The binder in this run covers a helical face of SpoIIID, the sporulation stage III transcriptional regulator from Clostridia. Hydrophobic side chains run through the middle of this surface, with acidic residues, a lysine and an arginine around them. All structures and changes in binding described here come from a computational model, and none has been measured.

Target sequence: MVLSDDDLILLAEYMIINRATVRQAAAKFGVSKSGVHSAVTLRLKQIDTGRAHEVSGVLQENREARARRGGLAVWQKKRSINDREVLMV

Starting binder, 74 residues: MSLDEIIRAILKALFSVMNKDEPFTPKEARELVELYKELKGNEELAREVYRELRENPPNAESFRELIERLRRRR

Computed backbone of the complex, before any changes:
């Protein structure tokens, strides 16, 4: 499905308001993830640079949250193993 | 508040009362686009809708009724 310029602006507003991921926005609007990502990172910039910057911020926030969650999980697993080893000694 | 900020507040209220578990239907998507365009082109209407929402926070049914009523005024 091809998003019109007006559809793209509405989709961008949805992402900004809800702090939505590309996957969530794609599901909500019934379009592909790659279609959403290319539209909000490339085409939106040509239509409305201010709104494009806002979406870029949302995408960055989502990337950082995902990375932090993954890194925290690994760290907690390492600490659990170490704590168990110390207790044995 | 700027017109863009008012429209965002209106959309936020509308999204909050719409079904969060399902995609927008094609009809819903068209209606949202048409609403966005109407508010963008009519600041007086947008400010009036915003005022109504602040005074009477909506549910899905009342929000549709509000928009339809305001469109019929003009």
């Amino acid at each position: 499905m091809v998003l019109s310029d007006d559809d793209l602006i509405l989709l961008a507003e949805y992402m900004i308001i809800n702090r939505a991921t590309v996957r969530q926005a794609a599901a909500k609007f019934g379009v592909s993830k790659s279609g959403v990502h290319s539209a909000v990172t490339l085409r939106l910039k040509q239509i409305d640079t201010g709104r494009a910057h806002e979406v870029s911020g949302v995408l960055q926030e989502n990337r950082e949250a995902r990375a932090r969650r993954g890194g925290l999980a690994v760290w907690q697993k390492k600490r659990s193993i170490n704590d168990r080893e110390v207790l044995m000694v | 508040m700027s017109l863009d900020e008012i429209i965002r507040a209106i959309l936020k209220a509308l999204f909050s009362v719409m079904n969060k578990d399902e995609p927008f239907t094609p009809k819903e998507a068209r209606e949202l686009v048409e609403l966005y365009k109407e508010l963008k082109g009519n600041e007086e209407l947008a400010r009036e809708v915003y005022r109504e929402l602040r005074e009477n926070p909506p549910n899905a049914e009342s929000f549709r009724e509000l928009i339809e009523r305001l469109r019929r005024r003009r």

The binder meets the target with its first two helices and the loop between them. Helix 1 lies against target E13, Y14, I16 and I17 and reaches E54. The loop runs past target K28 and F29, and helix 2 covers target D6, D7, I9 and L10. Each variant is built on the best design so far, called the reference, and compared with it.

## V33I

V33I comes out behind in the prediction. In binder helix 2, V33 rests against target D6, D7 and L10. Isoleucine keeps the branched shape and adds one carbon, and it stays in contact with D7 and L10 but loses D6. Even this small addition may be awkward to fit, so valine stays.

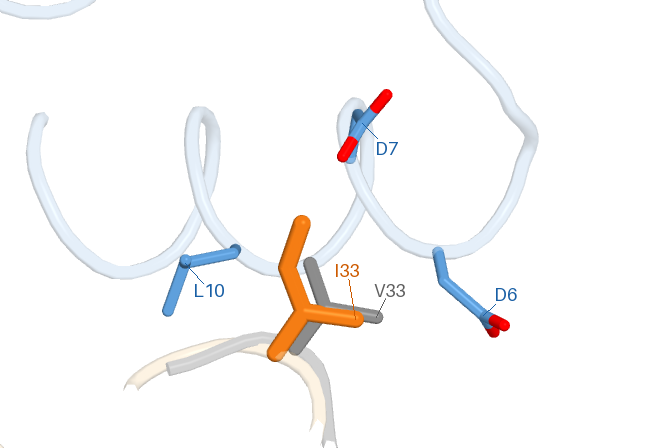
V33I beside target D6, D7 and L10, with the old side chain in gray, the new one in orange and target residues in blue. Only one of the repeated predictions is pictured each time, with dashes for its possible hydrogen bonds; the description keeps to bonds found in a majority of the models.

## P23G

The model rates P23G much less likely to bind. Proline in the binder's loop leans on target K28, whereas glycine only grazes it, and the backbone hydrogen bond between binder N19 and K28 disappears. Proline restricts a backbone and glycine frees it, so the mutation probably loosens a loop that needs to hold its shape.

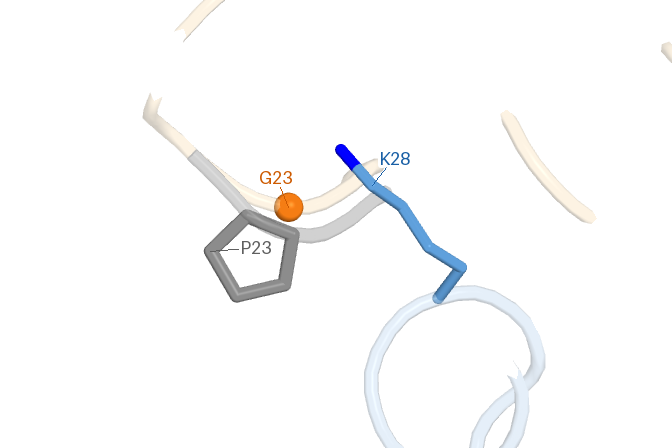
P23G near target K28, with the old binder laid onto the new pose.

## L11A

L11A is predicted to weaken binding sharply. Leucine on binder helix 1 sits against target E13, while alanine makes only a glancing contact with I17. Other contacts shift too: binder F15 gains target L10, binder K20 gains a backbone hydrogen bond to target K28, and binder F24 loses target Y14. The gains seem unable to make up for the space that leucine filled.

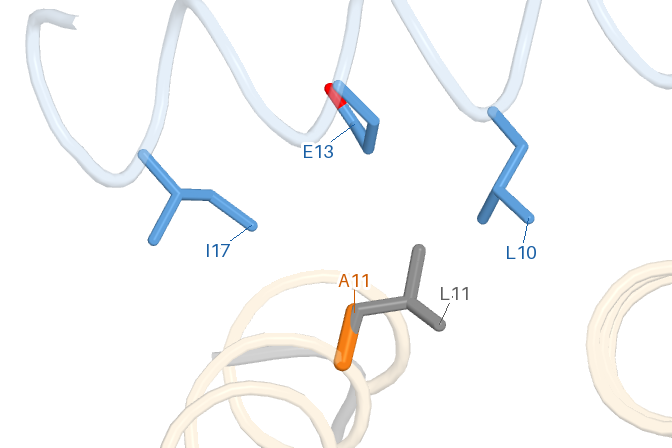
L11A with target L10, E13 and I17.

## F24S

With F24S, the design falls far behind in the prediction. This binder loop phenylalanine touches target Y14, K28 and F29, and its backbone hydrogen-bonds to the backbone of K28. Serine still touches and hydrogen-bonds to K28, but gives up the backbone pairing and the aromatic neighbors.

Binder N19, E22 and P23 also lose their hold on K28, although binder A29 now reaches target F29. A hydrophobic side chain at position 24 appears to anchor the whole loop.

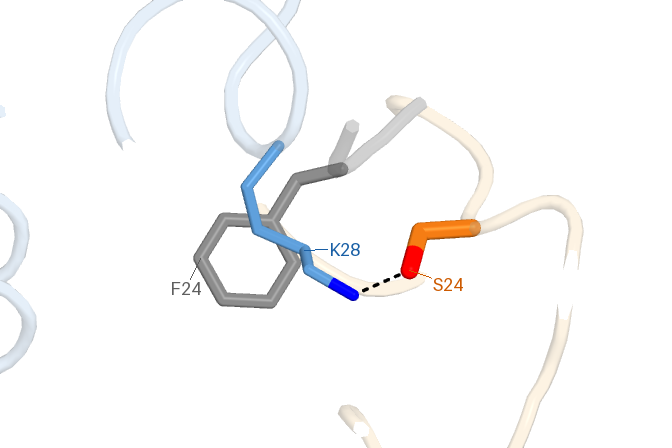
F24S next to target K28, with the old binder superimposed on the new pose.

## L11K

L11K is far less likely to bind, by the model. A lysine on binder helix 1 might look like a natural partner for target E13, which the leucine touches. However, the model finds no reliable placement for this variant, so its contacts cannot be read. One plausible explanation is that burying a charge here costs more than a salt bridge could return.

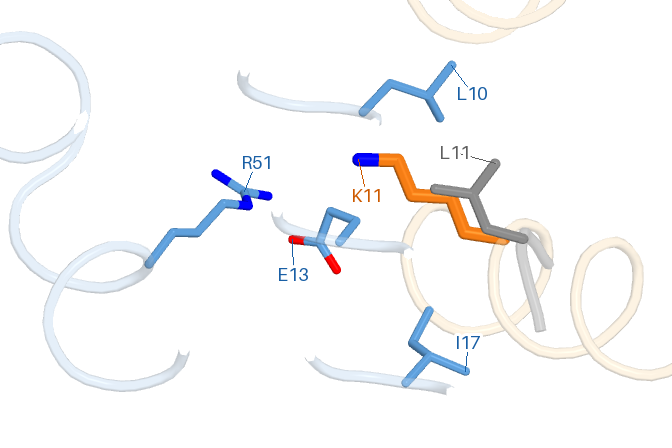
L11K with target L10, E13, I17 and R51.

## V33N

V33N is predicted to bind more weakly. Asparagine keeps the binder in contact with target D6 and L10 and forms a hydrogen bond to D7, while the distant bond between binder N19 and target K28 is lost. A polar group must shed water to enter an interface, and the new bond may not repay that cost beside the hydrophobic L10.

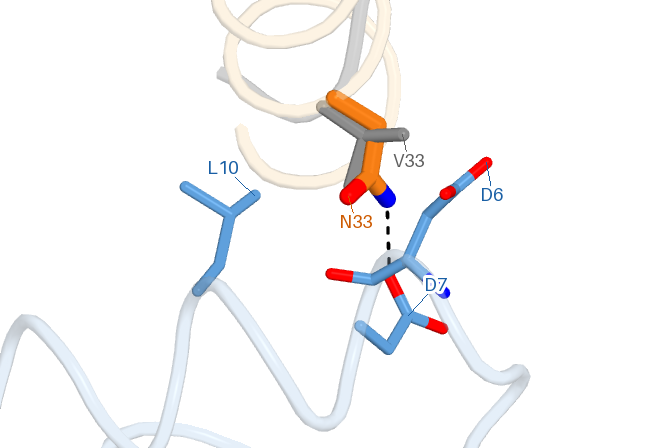
V33N alongside target D6, D7 and L10.

## Y36R

Y36R comes out ahead in the prediction. Tyrosine on binder helix 2 lies against target I9, and arginine preserves that contact, as its long hydrocarbon stem allows. Its positive tip ends up near target R51, which would normally be unfavorable, but binder D4 now forms a salt bridge with R51.

That bridge may account for the gain, and arginine may also suit the generally acidic surroundings. The variant becomes the reference.

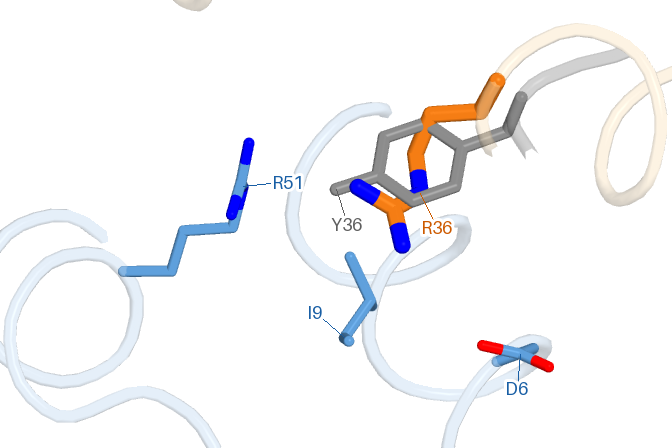
Y36R with target D6, I9 and R51.

## K40E

K40E is predicted to weaken binding. Lysine at this spot on binder helix 2 has no consistent partner on the target. Glutamate forms a salt bridge with target R51, but binder D4 loses its own bridge to the same arginine. The mutation thus trades one partner for another, perhaps a less suitable one, while adding negative charge near an acidic face. K40 is retained.

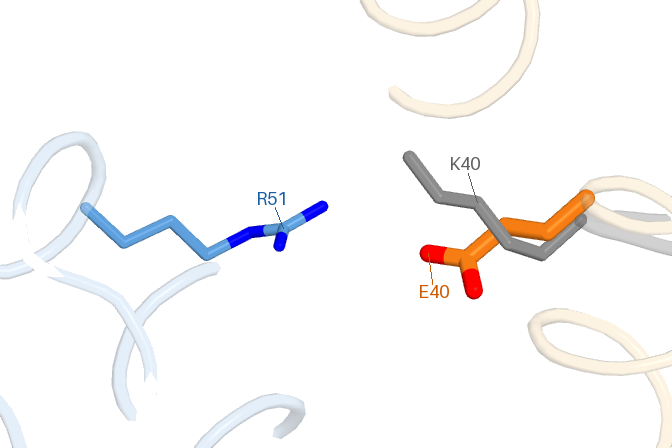
K40E and target R51.

## F24L

By the model, F24L is more likely to bind. Leucine keeps the binder loop's backbone hydrogen bond to target K28 and still nestles against K28 and F29, though it no longer reaches Y14.

Taken with the serine result, this suggests that the position needs hydrophobic bulk but can do without a ring. The contacts do not show why leucine is preferred to phenylalanine. The reference now carries Y36R+F24L.

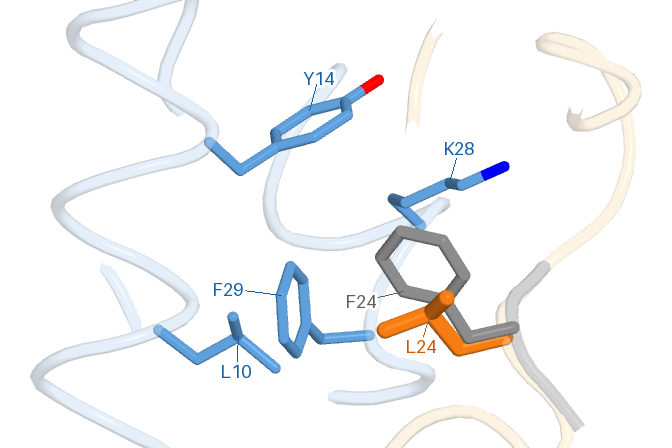
F24L among target L10, Y14, K28 and F29.

## K20H

K20H leaves predicted binding essentially unchanged. Lysine in the binder's loop only brushes target K28, and histidine makes similarly faint contact with Y14, N18 and K28. Neither engages the surface firmly, which probably explains the tolerance. The reference keeps its lysine.

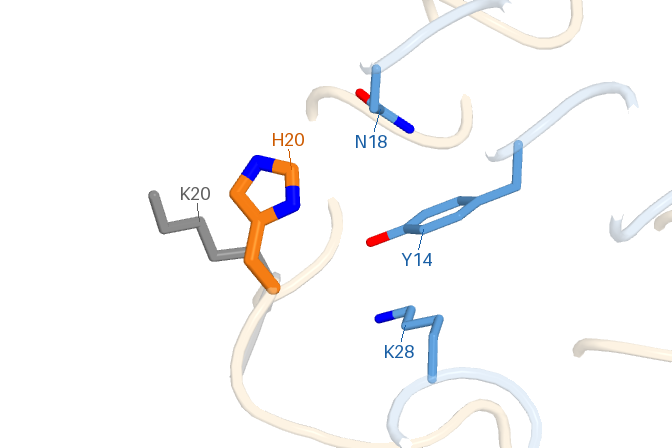
K20H near target Y14, N18 and K28.

## V33L

V33L is predicted to bind much more weakly. In the current reference, binder V33 touches target D6 and L10. Leucine adds D7, while nearby binder K37 stops resting against D6.

Those changes alone hardly explain so large a drop. Isoleucine, asparagine and leucine all trail valine, however, which suggests a snug site suited to a compact nonpolar side chain.

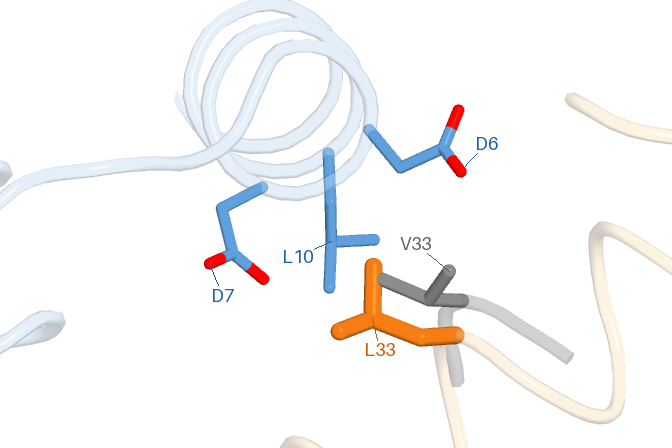
V33L against target D6, D7 and L10.

## L32M

The prediction puts L32M behind the reference. Leucine and methionine on binder helix 2 both contact target L10, so the contacts offer no explanation. Methionine is more flexible and may lose more freedom on settling into the same place.

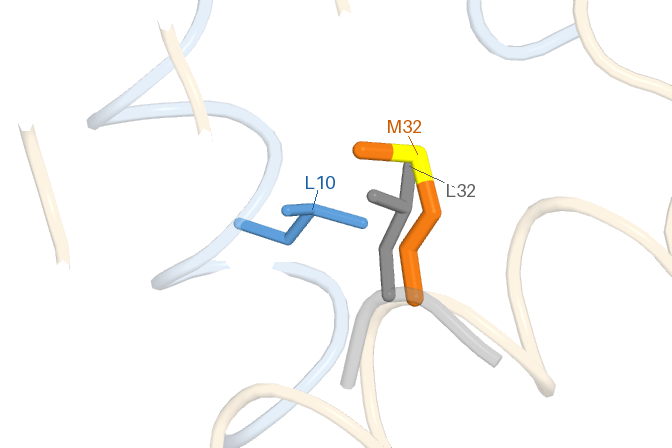
L32M beside target L10.

## R8H

R8H is predicted to weaken binding greatly. Arginine on binder helix 1 forms salt bridges with target E13 and E54 and lies across I16 and I17, despite the positive charge of target R51 nearby. Histidine, shorter and mostly neutral, manages only a hydrogen bond to E13 and contact with I17.

Binder R36 picks up a salt bridge to E13, and binder L11 loses contact with target L10. The site seems to need arginine's combination of reach and charge, which the replacement bridge does not restore.

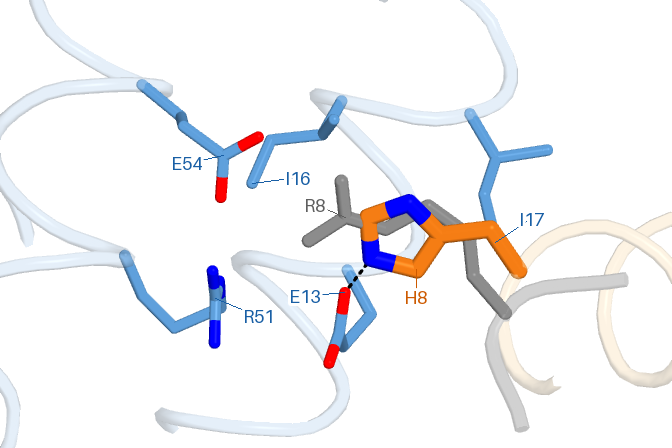
R8H with target E13, I16, I17, R51 and E54.

## N19G

N19G makes the design less likely to bind, by the model. The binder loop's backbone hydrogen bond from this position to target K28 survives, since it needs no side chain, but the surroundings rearrange.

Binder F15 gains a backbone bond to K28 as binder E22 loses one. Binder L11 shifts from target E13 to I17, binder R8 settles against E13, and the bridge from binder D4 to target R51 breaks. As at position 23, glycine's flexibility may unsettle the loop, here with effects along helix 1.

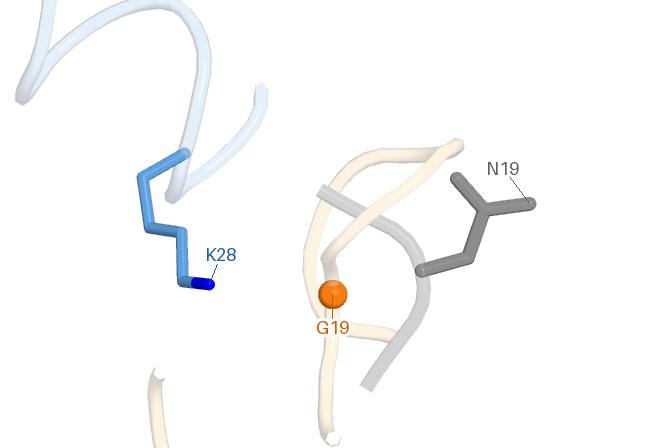
N19G near target K28, with the old binder overlaid on the new pose.

## F15L

F15L lands far behind in the prediction. The phenylalanine on binder helix 1 spans target L10, Y14 and I17, while leucine reaches only Y14. The same swap was favorable at position 24, but here the broad ring appears necessary to cover the hydrophobic center of the surface.

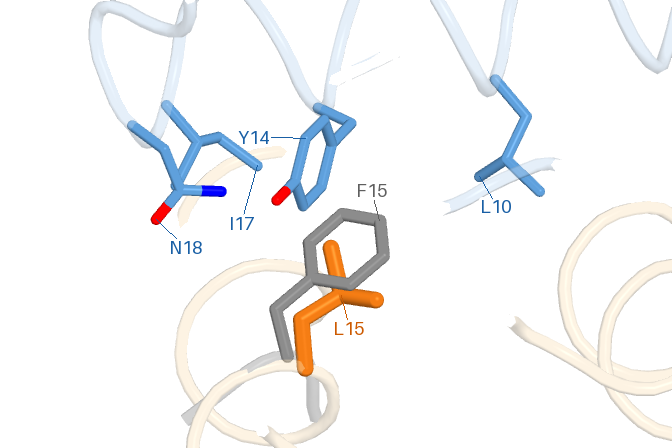
F15L with target L10, Y14, I17 and N18.

## L11K with Y36R+F24L

On the updated reference, L11K is again much less likely to bind, by the model. Binder L11 now touches target L10 as well as E13, and with lysine in its place the model once more cannot settle on a trustworthy arrangement. Together with L11A, this points to a need for a sizable, uncharged side chain.

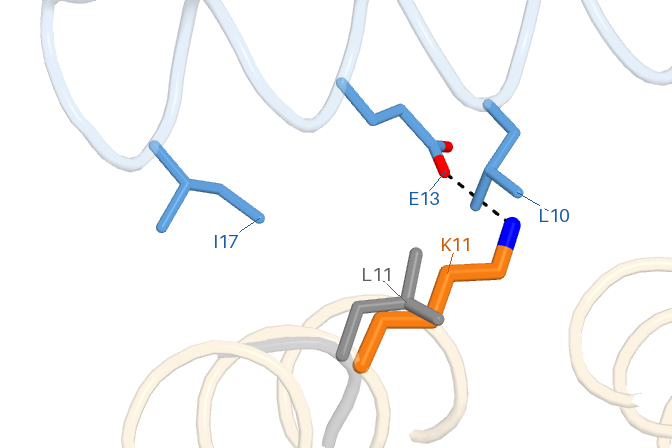
L11K beside target L10, E13 and I17.

## K37N

K37N makes no appreciable difference to predicted binding. Lysine on binder helix 2 lies against target D6 and forms a salt bridge with it, which asparagine replaces with a hydrogen bond. Binder K40 also no longer sits near the similarly charged target R51. Either these effects offset each other or a neutral polar partner is enough for D6. The reference is unchanged.

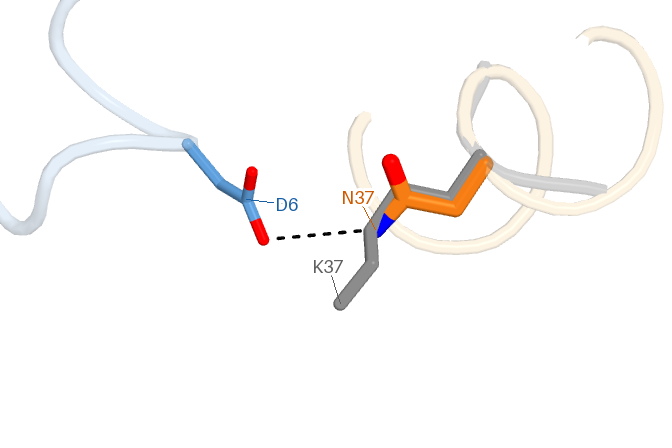
K37N and target D6.

## The resulting design

The best design overall is Y36R+F24L. It is predicted to bind much more tightly than the starting binder, and the model is confident in its interface.

Final sequence: MSLDEIIRAILKALFSVMNKDEPLTPKEARELVELRKELKGNEELAREVYRELRENPPNAESFRELIERLRRRR

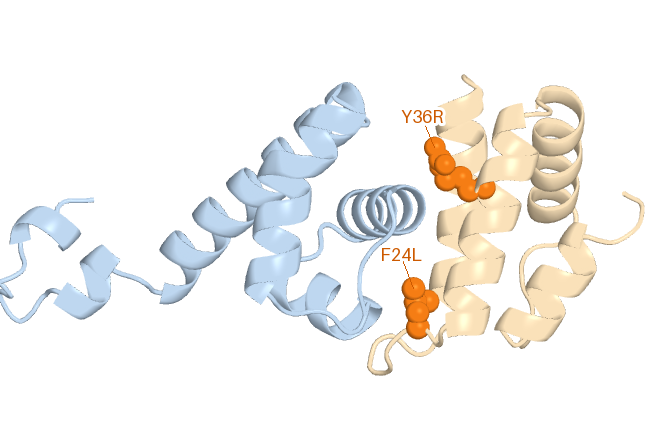
The final complex, with the target in pale blue, the binder in pale orange and the side chains that differ from the start as orange spheres.

## What this target wants

The predictions favor a well-filled hydrophobic center. Binder F15 supplies a broad ring over target L10, Y14 and I17, with L11 beside it, while L32 and the compact V33 meet L10 from helix 2. Shrinking positions 11 or 15, putting lysine at 11, or making 33 larger or polar carries a predicted cost, as does methionine at 32.

In the loop, the model prefers leucine at binder position 24, against target K28 and F29, along with backbone hydrogen bonds to K28. It disfavors serine at 24 and glycine at 19 or 23.

Around the center, the predictions favor binder R8 reaching target E13 and E54, and arginine at 36 over target I9, with binder D4 pairing with target R51. A competing glutamate at binder position 40 is best avoided. Binder positions 20 and 37 look more forgiving, each accepting the polar replacement tried.